Designing a minibinder against a DUF2577 family protein

A phenylalanine sits near the end of the target's first helix, its aromatic ring flanked in the sequence by a leucine and a run of charged residues. What should a binder offer such a site? The target is a DUF2577 family protein from Bacillales, possibly a single domain of it.

Target sequence: MSSDNITELAKLFKERDNPFQLGIQKGEIISVNPLEIRLSEAVILKSKHLTLSYTFSLLDKQPGQKVILIPTTSHQHYFVIDRVG

We begin with a minibinder of 92 residues and four helices, which the model cannot place on the target with confidence.

Starting sequence: SNEERERAQALAVFLFLQRAKRAGFSAERRINIFQDFVDHIREEAGDDDDEDGEDEDEEIDAALREFFRKHPEAEKIFRKAATIAFAIMAAQ

The predicted pose of the binder on its target:
Amino acid sequence: MSSDNITELAKLFKERDNPFQLGIQKGEIISVNPLEIRLSEAVILKSKHLTLSYTFSLLDKQPGQKVILIPTTSHQHYFVIDRVG
Amino acid sequence: SNEERERAQALAVFLFLQRAKRAGFSAERRINIFQDFVDHIREEAGDDDDEDGEDEDEEIDAALREFFRKHPEAEKIFRKAATIAFAIMAAQ
């Protein structure tokens, strides 16, 4: 069988600890330079907690915009994936 | 590499969610479908079998076929997201 991309993606999610199993989270940009994203009233993520997708890194960012994040299994790090809306 | 695989996973989630939004799925629906995808693969393609190779691929393909039969509206979206994610990673 050829190495189909959807098959390979499924293998990654089957075999690896999947940030999605910890729940996709929404956040709000509260600062752009430096980048800070609020997850809740009590939790603000700063740049050392964040890895940006290439696409998100190129977006024009403003405070108040909502974002989608994926945590690592330890919840010590988050991937910022996309702006919502 | 391990980092590259993690980025591929994140990109695929991003691409799926973006494309599902353009296809009209609500935010909750998009997230739920992706969670169902991962759960389905883990349930149907063997959870304790460390088999690498053709048998795993066949089990995963069968699980994918069943999932997309239940969610035909998502199949093209998932396939496109996977293709673009790996194409981006291959450009390294």

All structures and outcomes here are computed, so a prediction decides each result, not an experiment. Each design is made from the best so far, called the parent sequence, and compared with it. Mutations are always in the binder.

What happens with V38I, which adds one carbon to a branched side chain in helix 2?

Result: Predicted affinity is about the same. Neither version has a reliable placement, so we have no contacts to compare, and the mutation is left behind.

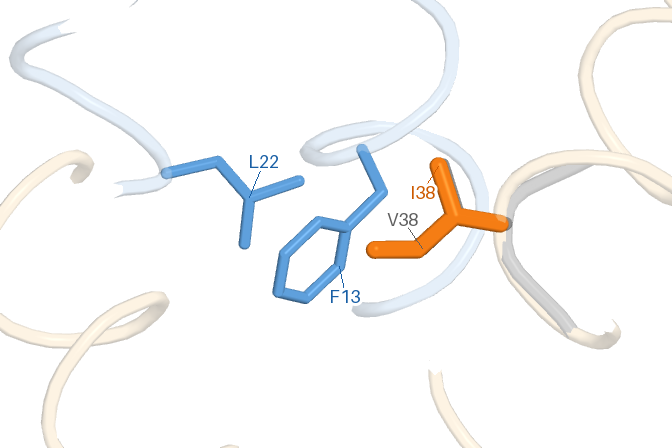
V38I near target Phe13 and Leu22, with the old binder laid onto the new pose, the old side chain gray, the new one orange and target residues blue. These views use one predicted model apiece and draw its polar contacts as dashes; the discussion ignores those that don't recur across predictions.

How does helix 4 take R79P+F86W?

Result: The pair is predicted to be harmful. Proline can disrupt a helix and tryptophan needs more room than phenylalanine, but with no dependable complex and two simultaneous changes, the cause stays open.

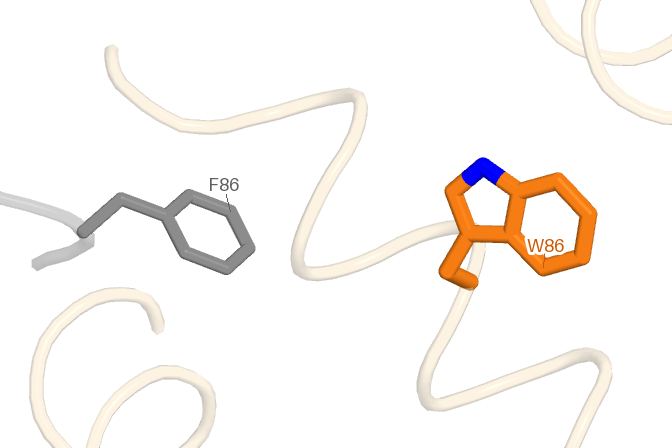
F86W, with the old binder laid onto the new pose and no target residue close enough to draw.

What about F14I+D61N, removing a ring from helix 1 and a negative charge from helix 3?

Result: Together they are predicted to be harmless, though no help. The binder's position remains uncertain, and the parent sequence stays.

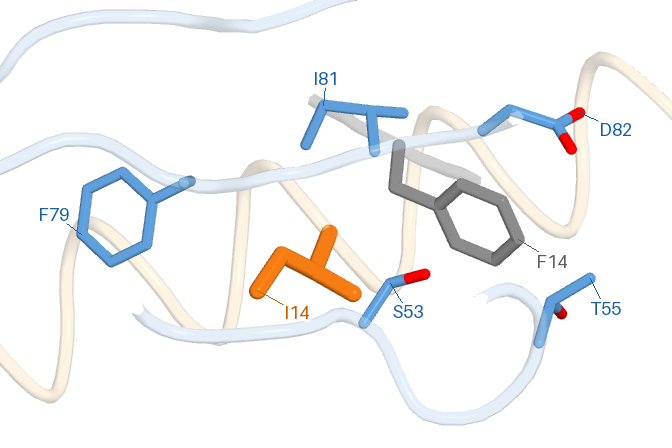
F14I with target Phe79, Ile81 and Asp82.

Does it matter if helix 3 becomes more polar through L64K+F68Y?

Result: Predicted affinity falls. A charge and a hydroxyl may be unwelcome where two hydrophobic side chains stood, although there are no trustworthy contacts to support that reading.

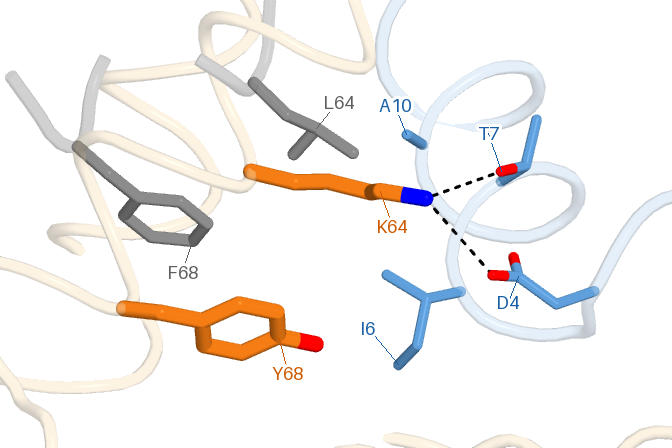
L64K+F68Y with target Asp4, Ile6, Thr7 and Ala10.

What follows from I31S, which puts a small polar side chain in helix 2?

Result: Predicted affinity hardly moves, and isoleucine stays. Since neither design docks convincingly, this says little about the position's role in a formed interface.

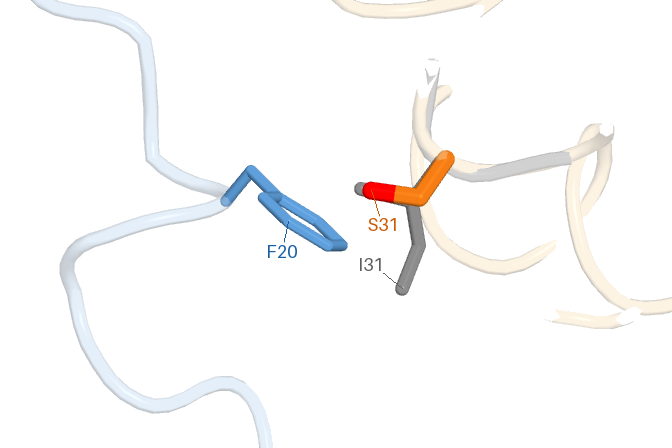
I31S near target Phe20, with the old binder overlaid on the new pose.

And A82E, which replaces a methyl group in helix 4 with a longer, acidic side chain?

Result: By the model, this design is less likely to bind. Either size or charge could be responsible, and the uncertain placement of both versions leaves us unable to choose.

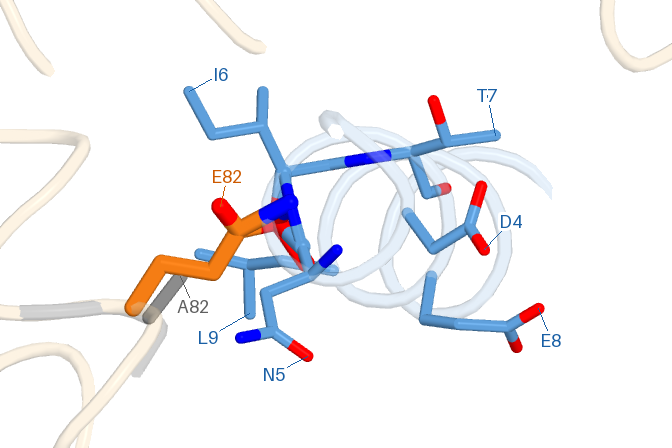
A82E beside target residues Asp4 through Leu9, with the old binder overlaid on the new pose.

What does K21G do, stripping a positively charged side chain from helix 1?

Result: The mutation is predicted to be neutral and is not kept. Glycine generally weakens helices, but no cost shows in a binder that still lacks a settled position.

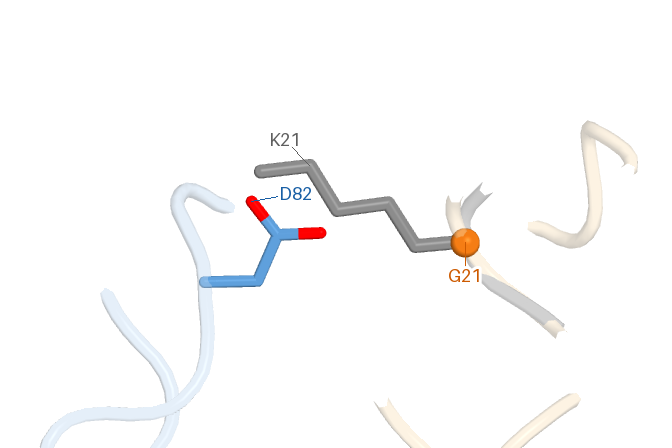
K21G near target Asp82, with the old binder superimposed on the new pose.

How about Q35N, the same amide on a shorter stalk in helix 2?

Result: Predicted affinity rises, and Q35N enters the parent sequence. The model now places the binder confidently. Its Asn35 rests against target Gly23 and Ile24 and forms a hydrogen bond to the backbone of Ile24. Loops often leave backbone groups free for a partner, and the shorter, less flexible asparagine plausibly holds its amide at a suitable distance from this one.

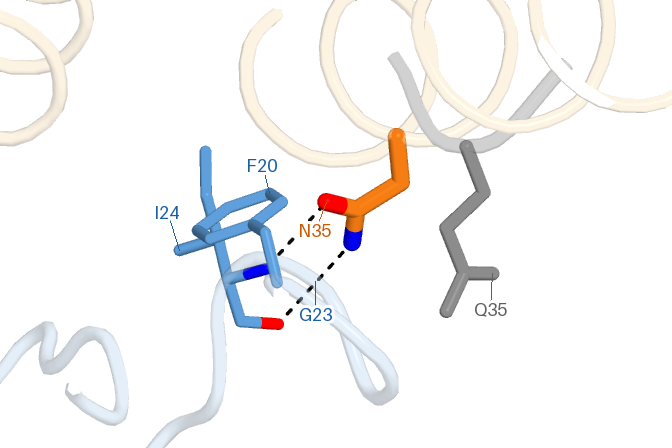
Q35N with target Phe20, Gly23 and Ile24.

What comes of A10S+I31V, adding a hydroxyl in helix 1 and trimming a carbon in helix 2?

Result: These mutations are predicted to be harmful, and the placement becomes uncertain again. In the parent sequence, Ala10 touches target Phe79, while Ile31 lies against target Ile24, Lys26 and Ile68. Either mutation could weaken this largely nonpolar packing.

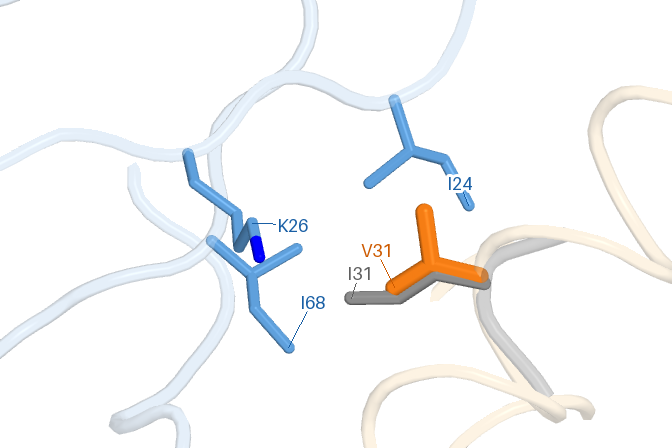
I31V with target Ile24, Lys26 and Ile68, the variant laid onto the earlier design's pose.

What if helix 2 trades an aromatic side chain for an aliphatic one, with F34L?

Result: Predicted affinity drops. Binder Phe34 spans target Phe13 and Ile24, linking the target's helix and loop, whereas the leucine version has no reliable docking. Leucine is hydrophobic too, so the ring's reach or flat shape probably matters.

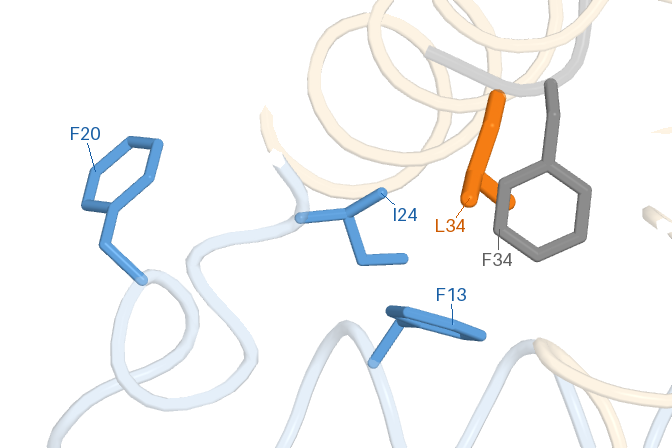
F34L with target Phe13, Phe20 and Ile24.

How does Q9E+G46L fare, with an acid in helix 1 and a leucine in a loop?

Result: The model finds binding less likely and no longer settles on a complex. Binder Gln9 had touched target Leu12 and Phe13 and hydrogen bonded to the Leu12 backbone, while binder Gly46 only grazed target Lys14. Charged glutamate cannot donate a hydrogen bond as glutamine can, and leucine restricts a loop more than glycine does. Either might explain the loss.

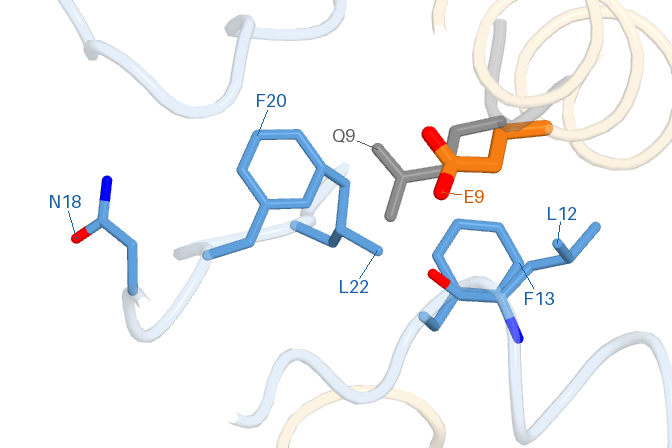
Q9E with target Leu12, Phe13 and Phe20.

What do we get from V13M+V38I, enlarging one valine in helix 1 and another in helix 2?

Result: Predicted affinity rises sharply, and both mutations are carried forward. Binder Met13 keeps valine's contacts with target Phe13, Ile24 and Ile70 and also reaches Phe20. Binder Ile38 meets target Phe13, as valine did.

The surrounding interface shifts too. Binder Leu17 gains target Ile81, and binder Lys21 forms a salt bridge with target Asp82. Binder Ala12 moves from target Phe13 to Leu9, while binder Ala8 and Ala10 lose target Leu12 and Phe79, respectively. A long, flexible methionine may fill this hydrophobic space better, but we cannot give it sole credit, because V38I was neutral only in a binder with no settled placement.

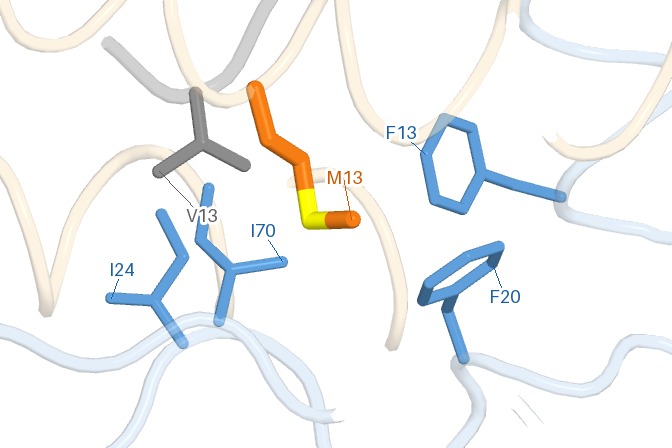
V13M with target Phe13, Phe20, Ile24 and Ile70.

What is the effect of R5G, removing an arginine near the start of helix 1?

Result: It is predicted to be harmless, with no gain, so arginine stays. Binder Arg5 leans on target Leu12 and forms a salt bridge with target Glu15, whereas glycine merely brushes Leu12. That charge pair seems to contribute little, perhaps because water competes for both partners.

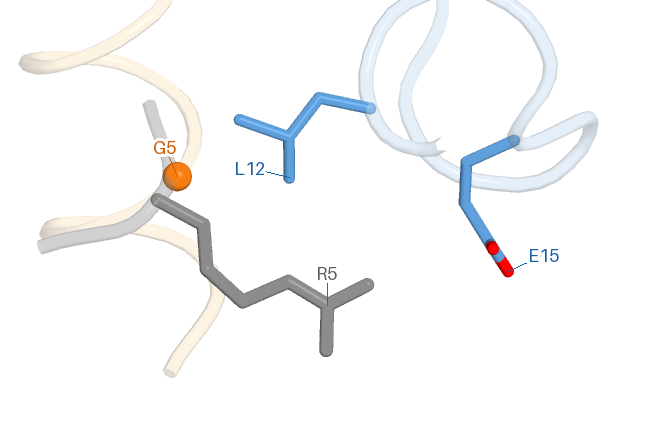
R5G with target Leu12 and Glu15.

Suppose helix 2 takes on a negative charge through I38E. What then?

Result: Predicted affinity falls steeply. Binder Ile38 lay against target Phe13, and with glutamate the model loses confidence in the whole arrangement. The likely reason is the cost of drawing a carboxylate out of water to sit against a nonpolar ring.

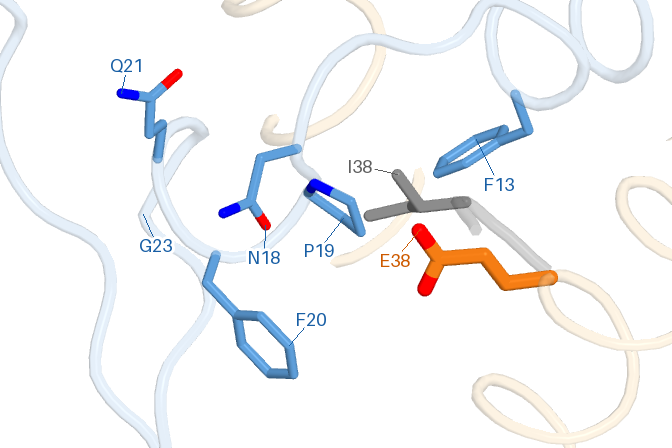
I38E with target Phe13, Phe20 and Gln21.

Where does A10I take us, with a larger, branched side chain in helix 1?

Result: This design is far more likely to bind, by the model, and becomes the parent sequence. Binder Ala10 had been touching only target Phe20, whereas isoleucine reaches target Ile70, Thr72 and Phe79. It appears to fill space over the target's strands that a methyl group leaves empty.

Elsewhere, binder Met13 gains target Gln21, and binder Arg42 gains a contact with target Phe20 and a backbone hydrogen bond to target Arg16. The improvement comes despite lost packing of binder Gln9, Phe37 and Leu64 against target Leu12, Ile6 and Thr7, respectively.

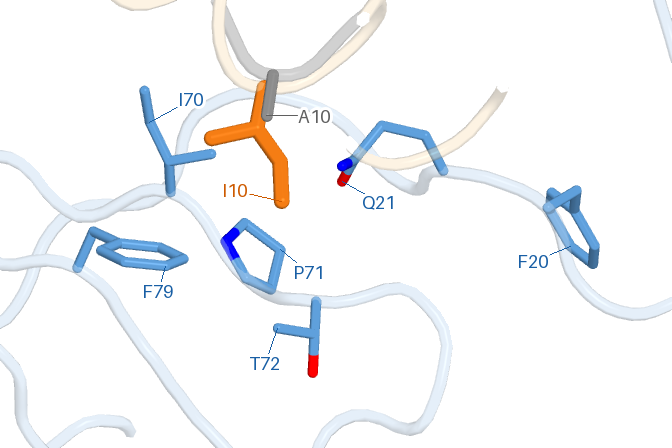
A10I with target Phe20, Ile70, Thr72 and Phe79.

What should we expect of Q9K+R42P, placing lysine in helix 1 and proline in helix 2?

Result: The pair is predicted to be very harmful. Binder Lys9 touches target Leu12 and Phe13 but lacks glutamine's hydrogen bond to the Leu12 backbone. Binder Arg42 had hydrogen bonded to the backbones of target Phe13 and Gln21, made a backbone hydrogen bond to target Arg16, and lain along target Phe13, Lys14 and Phe20. Proline keeps only a glancing touch on Lys14.

Binder Met13 also loses target Gln21 and Gly23, though binder Phe37 gains target Leu9 and Phe13. The vanished arginine network is a tempting explanation, but neither mutation is tested alone.

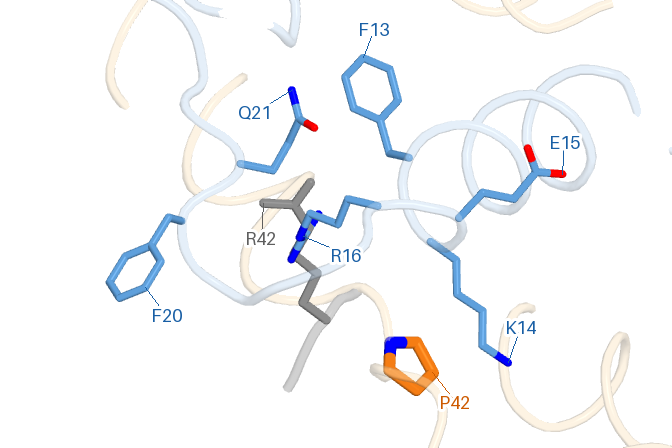
R42P with target Phe13, Lys14, Arg16, Phe20 and Gln21.

How does L17F+F86V turn out, adding a ring to helix 1 and taking one from helix 4?

Result: Binding becomes much less likely in the model, and no dependable complex remains. Binder Leu17 had nestled among target Ile24, Ile68, Ile70 and Ile81, and binder Phe86 had covered target Asn5, Glu8, Leu9 and Leu12. Phenylalanine may crowd the first patch, valine may leave the second exposed, or both.

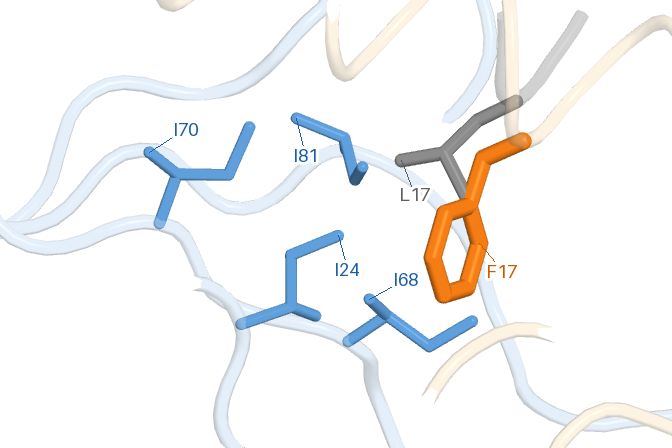
L17F with target Ile24, Ile68, Ile70 and Ile81.

What does one carbon fewer mean in helix 1, with I10V?

Result: Predicted affinity falls. Valine keeps target Ile70 and Phe79 but no longer reaches Thr72. Binder Met13 loses target Gln21, binder Arg42 shifts from target Phe20 toward Gln21, and binder Gln9 regains packing with target Leu12. Since alanine and valine both trail isoleucine, reach seems to count here.

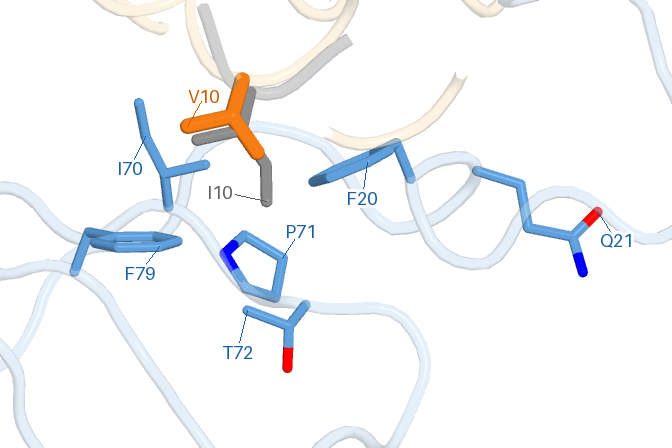
I10V with target Ile70, Thr72 and Phe79.

And I38L, which keeps the same atoms in helix 2 but moves the side chain's branch?

Result: There is a large fall in predicted affinity. Leucine still touches target Phe13, so the local contact does not explain it. Further off, binder Arg42 loses its contact with target Lys14 and its backbone hydrogen bond to target Arg16. Binder Met13 loses target Gln21, while binder Gln9 gains packing with target Leu12. Perhaps branching next to the backbone, which isoleucine shares with valine, lets these neighbours seat more closely.

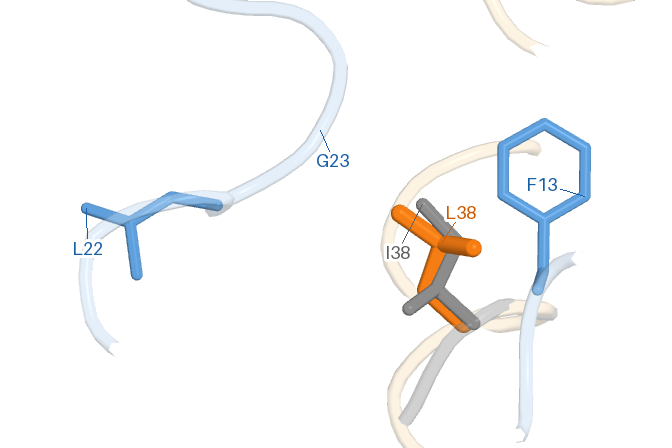
I38L with target Phe13, Leu22 and Gly23.

The best design overall therefore carries A10I+V13M+Q35N+V38I. Its predicted affinity is far above that of the start, and its interface is modelled with confidence.

Final sequence: SNEERERAQILAMFLFLQRAKRAGFSAERRINIFNDFIDHIREEAGDDDDEDGEDEDEEIDAALREFFRKHPEAEKIFRKAATIAFAIMAAQ

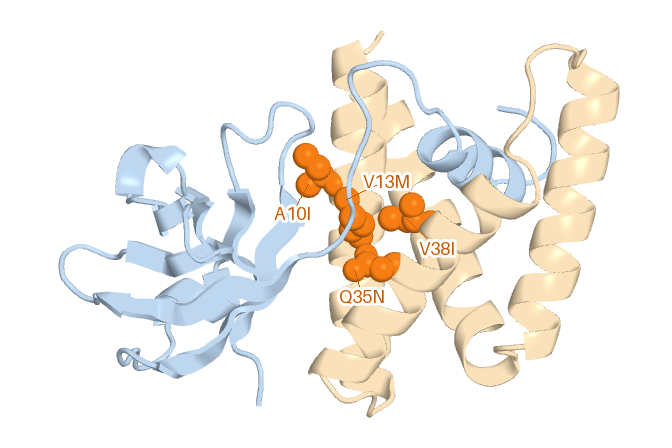
The whole final complex, with the target pale blue, the binder pale orange and the side chains that differ from the start as orange spheres.

So what does this target want from a binder? The predictions favor a closely fitted hydrophobic surface over target Phe13, Ile24 and the strand residues Ile68, Ile70, Phe79 and Ile81. On the binder, single mutations support isoleucine at 10 for reach, phenylalanine at 34 and isoleucine at 38 for shape. Methionine at 13, leucine at 17 and isoleucine at 31 complete that surface, although their support comes from paired mutations.

Around this core, the predictions favor polar side chains that hydrogen bond to the target's backbone. Binder Asn35 is the clearest case, with Gln9 and Arg42 as likely contributors. Binder Leu64, Phe68, Ala82 and Phe86 cover the target's first helix, and every design that alters them loses predicted affinity. Salt bridges also join the two proteins, but the one removed alone from a formed interface, at binder Arg5, appears dispensable.

The predictions argue against a negative charge at binder position 38 or 82 and against smaller side chains at 10 or 34. Less directly, they also discourage proline in the contacting helices. Nor do they treat hydrophobic residues as interchangeable: beside target Phe13, even leucine in place of the binder's Ile38 carries a large predicted cost.